# A Nanobody Against a Bacterial Carrier Domain

A serine at the start of a helix, between an aspartate and a leucine, is the most distinctive residue of this site on a bacterial carrier domain-containing protein. In carrier domains, the serine of this motif typically bears the phosphopantetheine arm.

The target sequence is: MTTEQAHSPRAISVDEALAWVAEMFEEPRENVQAATPRDEIPAWDSLGQLVLMAQLDERFGIRLTEAELPGLKSVQDILDVLQRHDRLTDGSLRTSA

The starting binder, a 124-residue nanobody, is: QVQLQESGGGLVQAGGSLRLSCAASGRTFSILVMGWFRQAPGKEREFVATVRVSDGRTVYADFVKGRFTLSRDNAKNMVYLQMNSLKPEDTAVYYCGADGLGGPRSPGSLYNYWGQGTQVTVSS

Co-folded model of the target and the binder:
Amino acid sequence: MTTEQAHSPRAISVDEALAWVAEMFEEPRENVQAATPRDEIPAWDSLGQLVLMAQLDERFGIRLTEAELPGLKSVQDILDVLQRHDRLTDGSLRTSA
Amino acid sequence: QVQLQESGGGLVQAGGSLRLSCAASGRTFSILVMGWFRQAPGKEREFVATVRVSDGRTVYADFVKGRFTLSRDNAKNMVYLQMNSLKPEDTAVYYCGADGLGGPRSPGSLYNYWGQGTQVTVSS
Repeated sequence: MTTEQAHSPRAISVDEALAWVAEMFEEPRENVQAATPRDEIPAWDSLGQLVLMAQLDERFGIRLTEAELPGLKSVQDILDVLQRHDRLTDGSLRTSA
Repeated sequence: QVQLQESGGGLVQAGGSLRLSCAASGRTFSILVMGWFRQAPGKEREFVATVRVSDGRTVYADFVKGRFTLSRDNAKNMVYLQMNSLKPEDTAVYYCGADGLGGPRSPGSLYNYWGQGTQVTVSS
């Protein structure tokens, strides 16, 4: 079953990732772009951080600690986590050095 | 400010049940999320179950899902944890925690208000 691209079964496009973030935080899709800050997403509160941690593990096999969660301050930070773990098929729109 | 007071802890046999209560007072309007955490001797505090006050959405830690049920009485600013099928490894001090708008925050902390804790001891 394992392919030469082991991340492909769990990998999604950036657009699919943005839709997933919108669904997870109960936002209209149009309100969620890579640059959208956490402060503009009401459901991304202290409970929403635990949801994010759980879904990263369940859907992507990515295990963040509770100490790492406060450092995620925008949707781009979520995309960067996915990118670092090879879960984006088309790469993050912005990758900082 | 917000004050949290836990109750309902105690000694129980394995397989038994306890119901923990947390009463919030003070600026309770500002509470956004409340929940339960636990800390066993020599271990880090760990998330057990939390609820968002505005819509009732709950999140459970994987190790307790199915055995524990979080509920709240919004009118009384109370959060409850019904703990069933208790195991000796559930032995810990259980803390009520809250994320309150406008309260002080330590860096790296998701929650800014804490109760004093209630001991739960599960004997084999």

Every structure and binding effect described here is computed, and none is measured. Residues are numbered sequentially along each chain, without an antibody numbering scheme, so the target's serine is Ser46. Each mutant is made from the template, the best design so far, and compared with it. The first template is the starting nanobody, which has no reliably predicted position on the target.

## The CDR2 and CDR3 loops

The R52M mutation, in the binder's CDR2, makes the modelled interface deteriorate. It exchanges a positive side chain for a flexible, nonpolar one. Neither version settles in a dependable pose, so contacts cannot explain the difference.

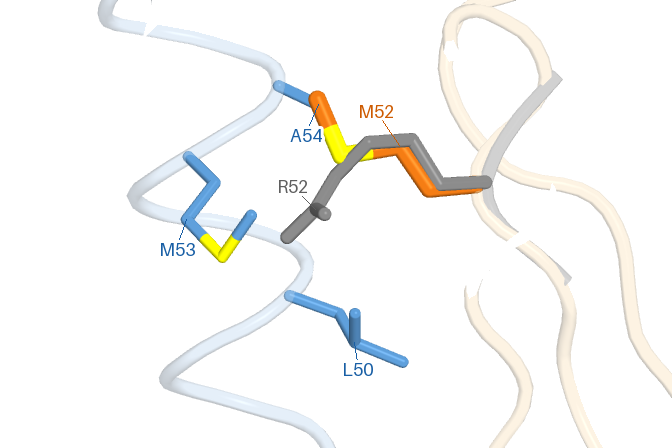
R52M near the target's Leu50, Met53 and Ala54, with the old binder laid onto the new pose, the old side chain gray, the new one orange and target residues blue. In every panel, a dashed line is a polar contact in that particular model; only those that persist from model to model count as bonds in the text.

With V59L/Y111R, the modelled interface also deteriorates. The mutant lengthens a hydrophobic side chain in CDR2 and replaces a CDR3 aromatic ring with a positive charge. Its placement remains uncertain, and neither mutation can be singled out.

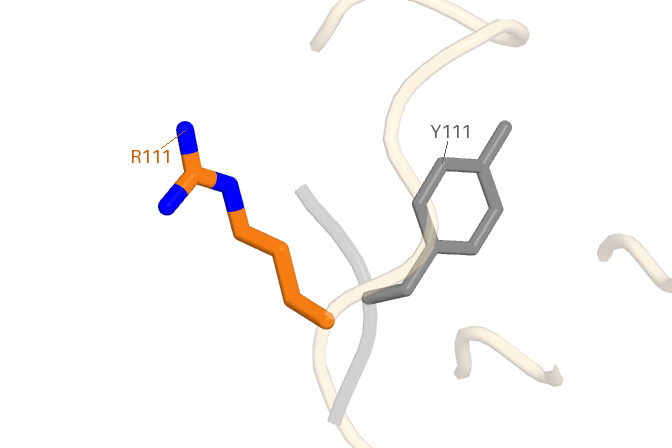
Y111R, with the old binder laid onto the new pose and no target residue close enough to draw.

L110E/Y111F, in CDR3, improves the modelled interface greatly. A defined pose emerges, in which the binder's Glu110 forms a salt bridge with the target's Arg38 and lies against Ser46, Gln49 and Pro70. The binder's Phe111 rests on the target's Ser46 and Leu50.

Both residues appear to suit their surroundings: a carboxylate answers an arginine as leucine cannot, and a ring without a hydroxyl fits a nonpolar surface. Because they arrive together, their shares of the gain are unknown. This mutant becomes the template.

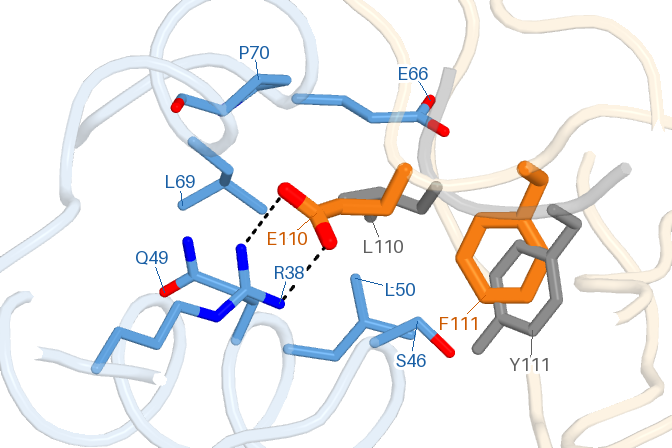
L110E/Y111F with the target's Arg38, Ser46, Gln49, Leu50, Glu66, Leu69 and Pro70.

When P107S is introduced into CDR3, the modelled interface deteriorates. Neither proline nor serine keeps a steady hold on the target, so any effect is probably indirect. The binder's Glu110 loses contact with the target's Pro70, while its Arg57 gains a salt bridge to the target's Glu26. Proline restricts the backbone and may help shape the loop in this template.

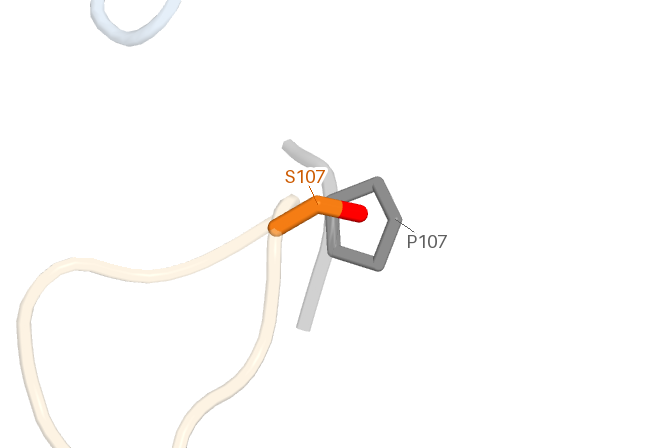
P107S, with no target residue close enough to draw.

## Around the target's Ser46

D99V causes the modelled interface to deteriorate sharply. In the template, Asp99 of CDR3 sits against the target's Ser46 and forms a hydrogen bond with it. Valine has no side-chain atom that can accept such a bond, and the mutant has no reliable pose. This suggests that a polar partner for the serine helps locate the whole nanobody.

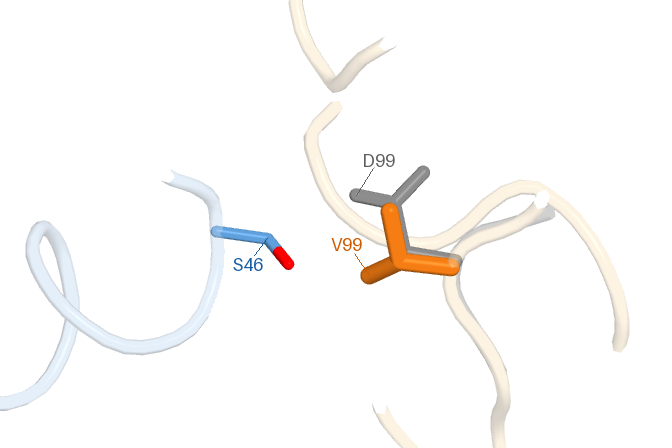
D99V beside the target's Ser46, with the mutant laid onto the template's pose.

The modelled interface deteriorates under G108V/S109V, which puts two branched side chains in CDR3. The binder's Gly108 only grazes the target's Glu66, Ala67 and Pro70, and its Ser109 grazes Pro70. The two valines merely brush Glu66.

Elsewhere, the framework residues Phe37 and Arg45 lose their packing and salt bridge, respectively, with the target's Glu66. The binder's Glu110 leaves Pro70, and its Arg57 again pairs with Glu26. The added bulk seems to unsettle neighbouring contacts while offering little of its own.

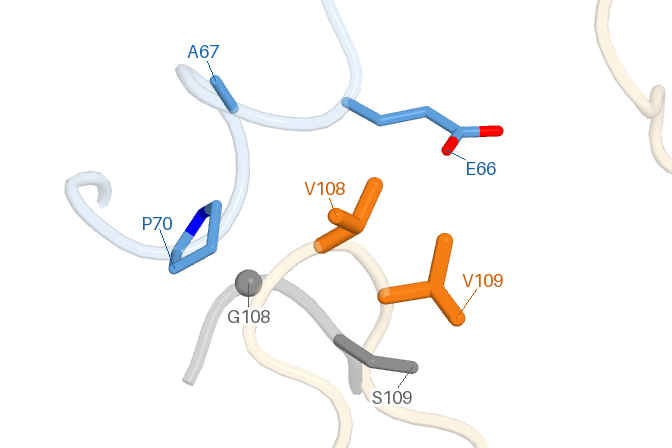
G108V/S109V with the target's Glu66, Ala67 and Pro70.

## The helical face and its margins

V59Y, in CDR2, brings a large deterioration of the modelled interface. The binder's Val59 packs against the target's Leu47 and Val51, and tyrosine keeps both contacts while reaching Ala54 as well. However, the framework loses its hold on the target's Glu66, and framework Phe47 separates from the target's Met53.

The binder's Asp62 also approaches the like-charged Glu58 of the target, while the salt bridge from binder Arg57 to Glu26 reappears. The large ring probably changes how the nanobody sits, gaining locally at the expense of the wider interface.

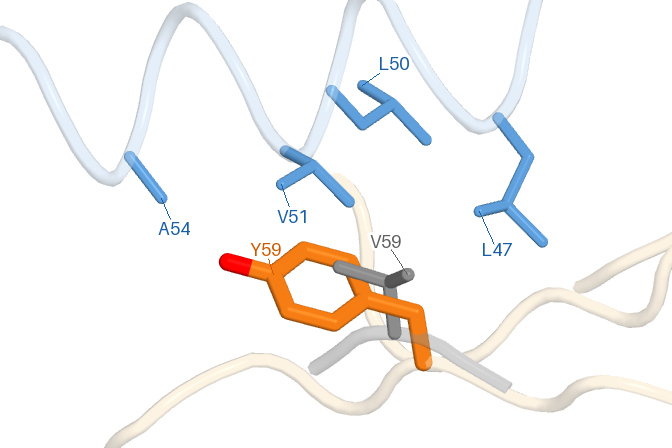
V59Y with the target's Leu47, Leu50, Val51 and Ala54.

With G108L/F111K, the modelled interface deteriorates severely. No dependable pose remains to replace the light contacts of the binder's Gly108 or the packing of its Phe111 on the target's Ser46 and Leu50. Lysine would bring a charge to a nonpolar patch, and leucine might crowd the loop, but the two effects cannot be separated.

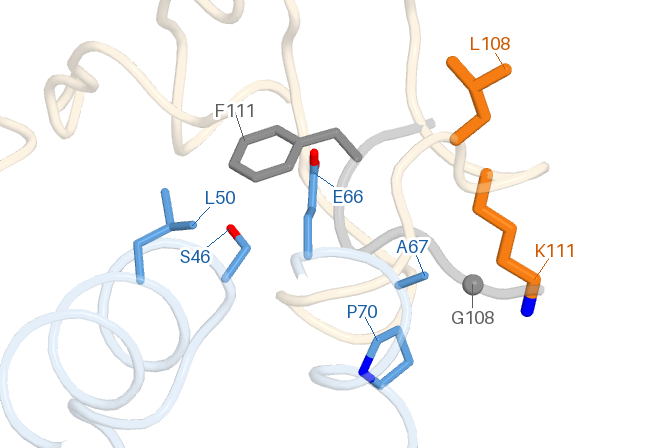
G108L/F111K near the target's Ser46, Leu50, Glu66, Ala67 and Pro70, with the mutant laid onto the template's pose.

V33T/E110D likewise makes the modelled interface deteriorate greatly. In the template, Val33 of CDR1 packs on the target's Leu47, and Glu110 pairs with the target's Arg38. The mutant has no secure placement. Threonine adds polarity to a hydrophobic contact, whereas aspartate keeps the charge but shortens its reach by one methylene group. Either could be responsible.

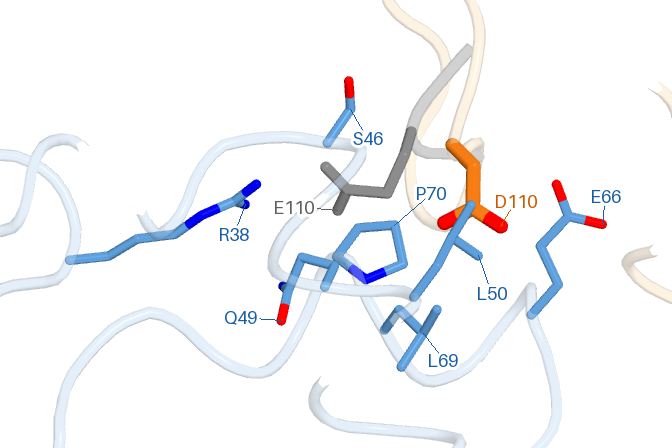
E110D near the target's Arg38, Ser46, Gln49 and neighbouring residues, with the mutant laid onto the template's pose.

For S109V alone, the modelled interface deteriorates. The binder's serine lightly touches the target's Pro70, but valine finds no consistent partner. The binder's Phe37, Phe47 and Glu110 lose their contacts with the target's Glu66, Met53 and Pro70, respectively, although its Arg57 gains the bridge to Glu26. A small polar residue apparently suits this position better, and this mutation could account for the earlier result with two valines.

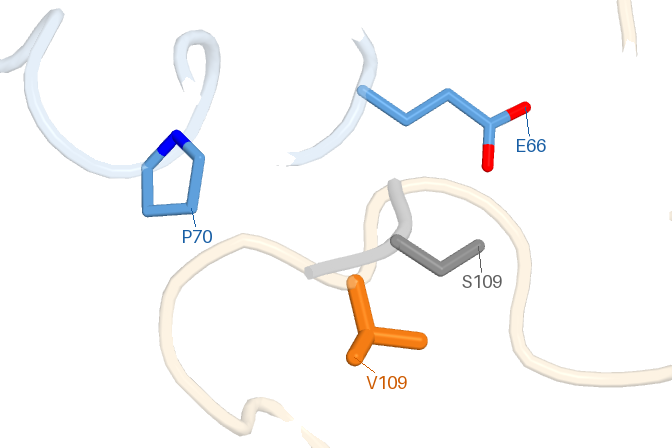
S109V with the target's Glu66 and Pro70.

## The target's Leu47 and Leu50

V33T by itself produces a steep deterioration in the modelled interface. Threonine retains valine's contact with the target's Leu47 and adds a hydrogen bond to Ser46, but the pose shifts. The two side chains are almost the same shape, so the hydroxyl may be drawing the binder into a less favorable arrangement. Since this mutation is so damaging alone, V33T/E110D says little about aspartate at binder position 110.

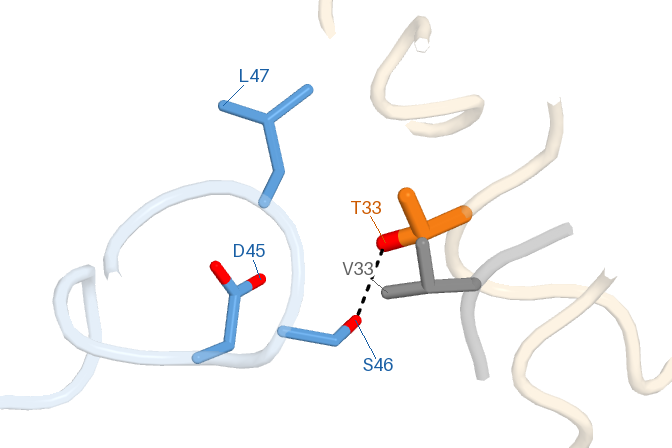
V33T with the target's Asp45, Ser46 and Leu47.

After R57I, in CDR2, the modelled interface deteriorates drastically. The binder's Arg57 lies against the target's Leu47, a contact that might seem to invite a hydrophobic replacement, yet the isoleucine mutant has no trustworthy pose. Arginine's long, flexible stem can cover a leucine while leaving its charge exposed. A shorter, branched residue probably cannot do the same.

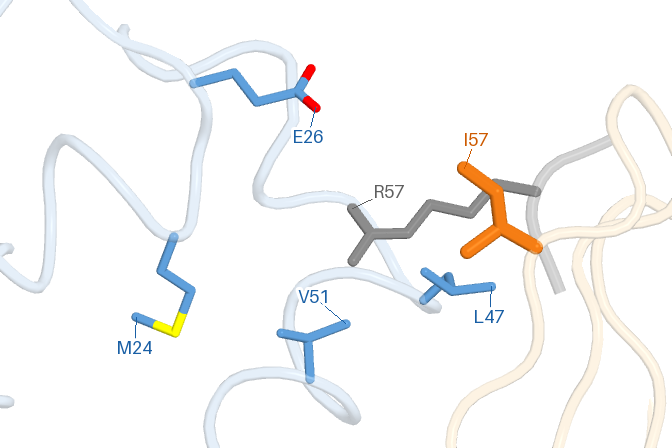
R57I with the target's Met24, Glu26, Leu47 and Val51.

The T50M/G108L mutant shows a severe deterioration of the modelled interface. In the template, Thr50 of CDR2 packs against the target's Leu50, and Gly108 skims the surface around Ala67. Both replacements are larger, and the defined pose disappears. Crowding is plausible, but G108L also occurs in an earlier mutant that loses its pose, so methionine cannot be blamed alone.

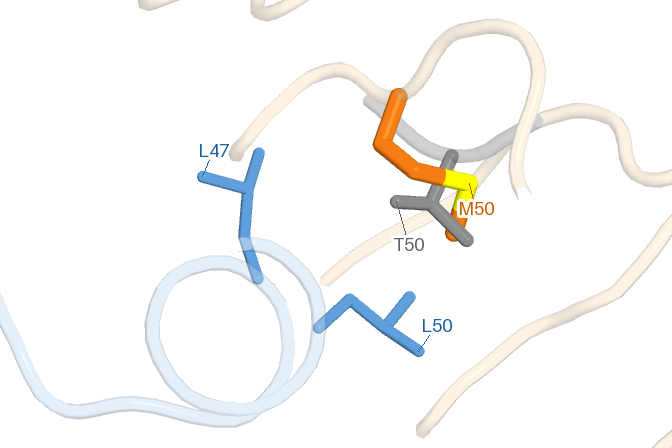
T50M with the target's Leu47 and Leu50.

T50A improves the modelled interface. Where threonine presses on the target's Leu50, alanine only brushes Leu47 and Leu50. The binder's Val59 now reaches Leu50, and its Ser109 forms a hydrogen bond with the target's Glu66. Meanwhile, the binder's Glu110 and Phe111 give up contacts with Pro70 and Ser46, respectively.

A smaller residue without a hydroxyl seems to let its neighbours settle around the target's leucines. Ala50 is carried forward in the new template.

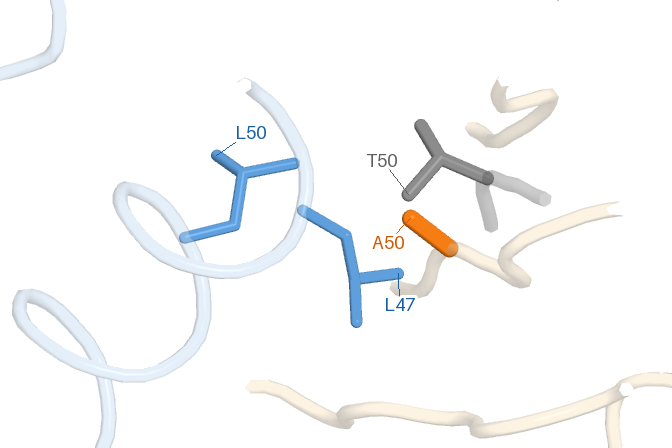
T50A with the target's Leu47 and Leu50.

Trimming further with A50G makes the modelled interface deteriorate. Glycine has the same faint contacts with the target's Leu47 and Leu50, and the binder's Phe37 even gains packing on Leu50, so the contacts do not explain the loss. Alanine's methyl group may fill a small space or steady the backbone.

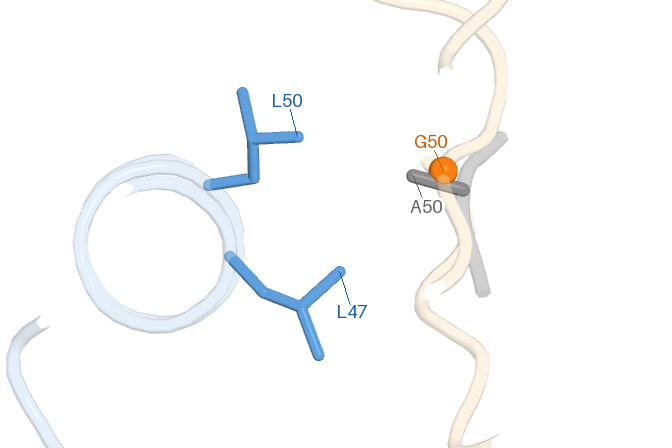
A50G with the target's Leu47 and Leu50.

## CDR3 between the target's Arg38 and Ala67

With G108T, the modelled interface improves. Glycine's glancing contacts with the target's Glu66, Ala67 and Pro70 give way to firm packing of threonine on Ala67, and the binder's Glu110 gains contact with the target's Leu69. A compact, partly polar side chain appears to suit this edge. Valine and leucine occur here only alongside other mutations, so they offer no direct comparison. Thr108 joins the template.

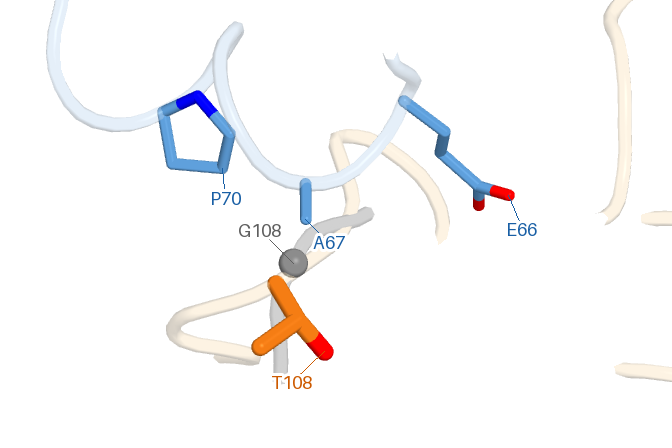
G108T with the target's Glu66, Ala67 and Pro70.

E110N makes the modelled interface deteriorate sharply. Asparagine still lies against the target's Ser46 and Gln49, but it loses glutamate's salt bridge with Arg38 and its contact with Leu69. The bridge between binder Arg57 and target Glu26 returns without making up the loss. Asparagine is both neutral and shorter, so charge and reach may each matter.

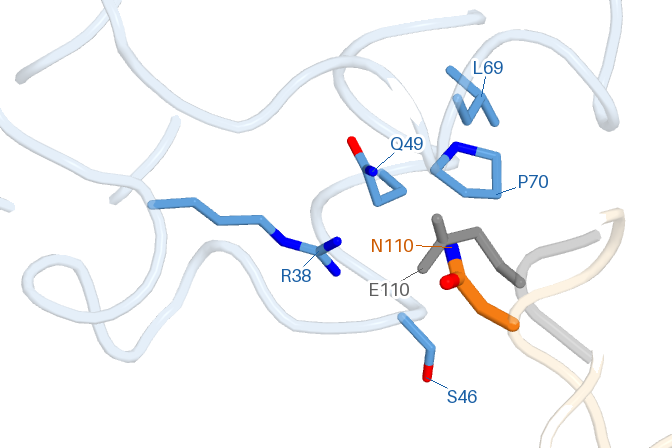
E110N with the target's Arg38, Ser46, Gln49, Leu69 and Pro70.

P107S, made on the current template, leaves the modelled interface essentially unchanged. Proline and serine both graze the target's Ala67 and Pro70, although the mutant's Thr108 loses its packing on Ala67. The same mutation is harmful in an earlier template, which suggests that its cost depends on the surrounding residues. Pro107 is retained.

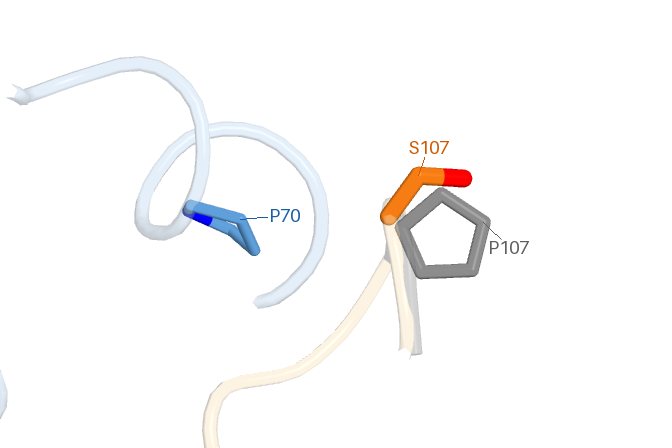
P107S beside the target's Pro70.

## What the target wants from a binder

The best design carries T50A/G108T/L110E/Y111F. Its modelled interface is greatly improved over the start and is predicted with confidence.

Its sequence is: QVQLQESGGGLVQAGGSLRLSCAASGRTFSILVMGWFRQAPGKEREFVAAVRVSDGRTVYADFVKGRFTLSRDNAKNMVYLQMNSLKPEDTAVYYCGADGLGGPRSPTSEFNYWGQGTQVTVSS

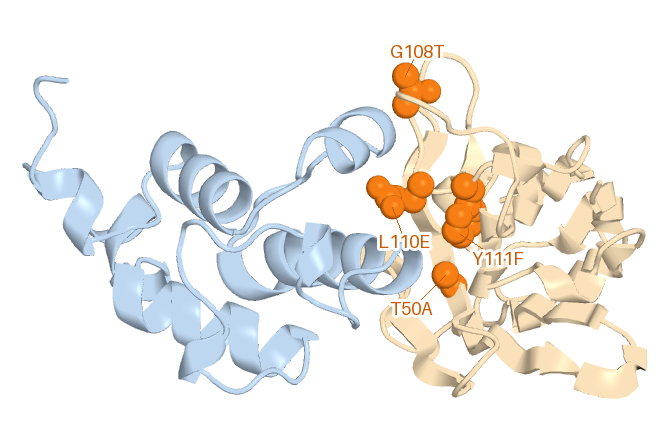
The final complex, with the target pale blue, the binder pale orange and the side chains that differ from the start as orange spheres.

The predictions favor a nonpolar cover for the target's Leu47, Leu50, Val51 and Met53. The binder supplies it with Val33, Phe47, Val59, Phe111 and the stem of Arg57, while the small Ala50 appears to leave them room.

Around this patch, the predictions favor well-placed polar partners. The binder's Asp99 hydrogen-bonds to the target's Ser46, and its long, acidic Glu110 reaches Arg38. Its Arg52 forms a salt bridge with the target's Asp45 and a hydrogen bond with the backbone of Ala43. The target's Glu66 is held by the binder's Arg45 and Ser109 and flanked by Phe37 and Trp114, while the compact Thr108 rests on Ala67. One possible weakness remains untested: the binder's Asp62 lies near the target's like-charged Asp57 and Glu58.

In the binder, the predictions argue against a hydroxyl at position 33, a large ring at 59, glycine at 50, branched hydrophobic residues at 57, 99 or 109, and a short neutral residue at 110. They also caution against judging a mutation by one new contact, since the salt bridge to the target's Glu26 appears only in mutants whose modelled interface deteriorates. What they favor is a snug fit over the target's leucines that keeps the surrounding polar contacts in place.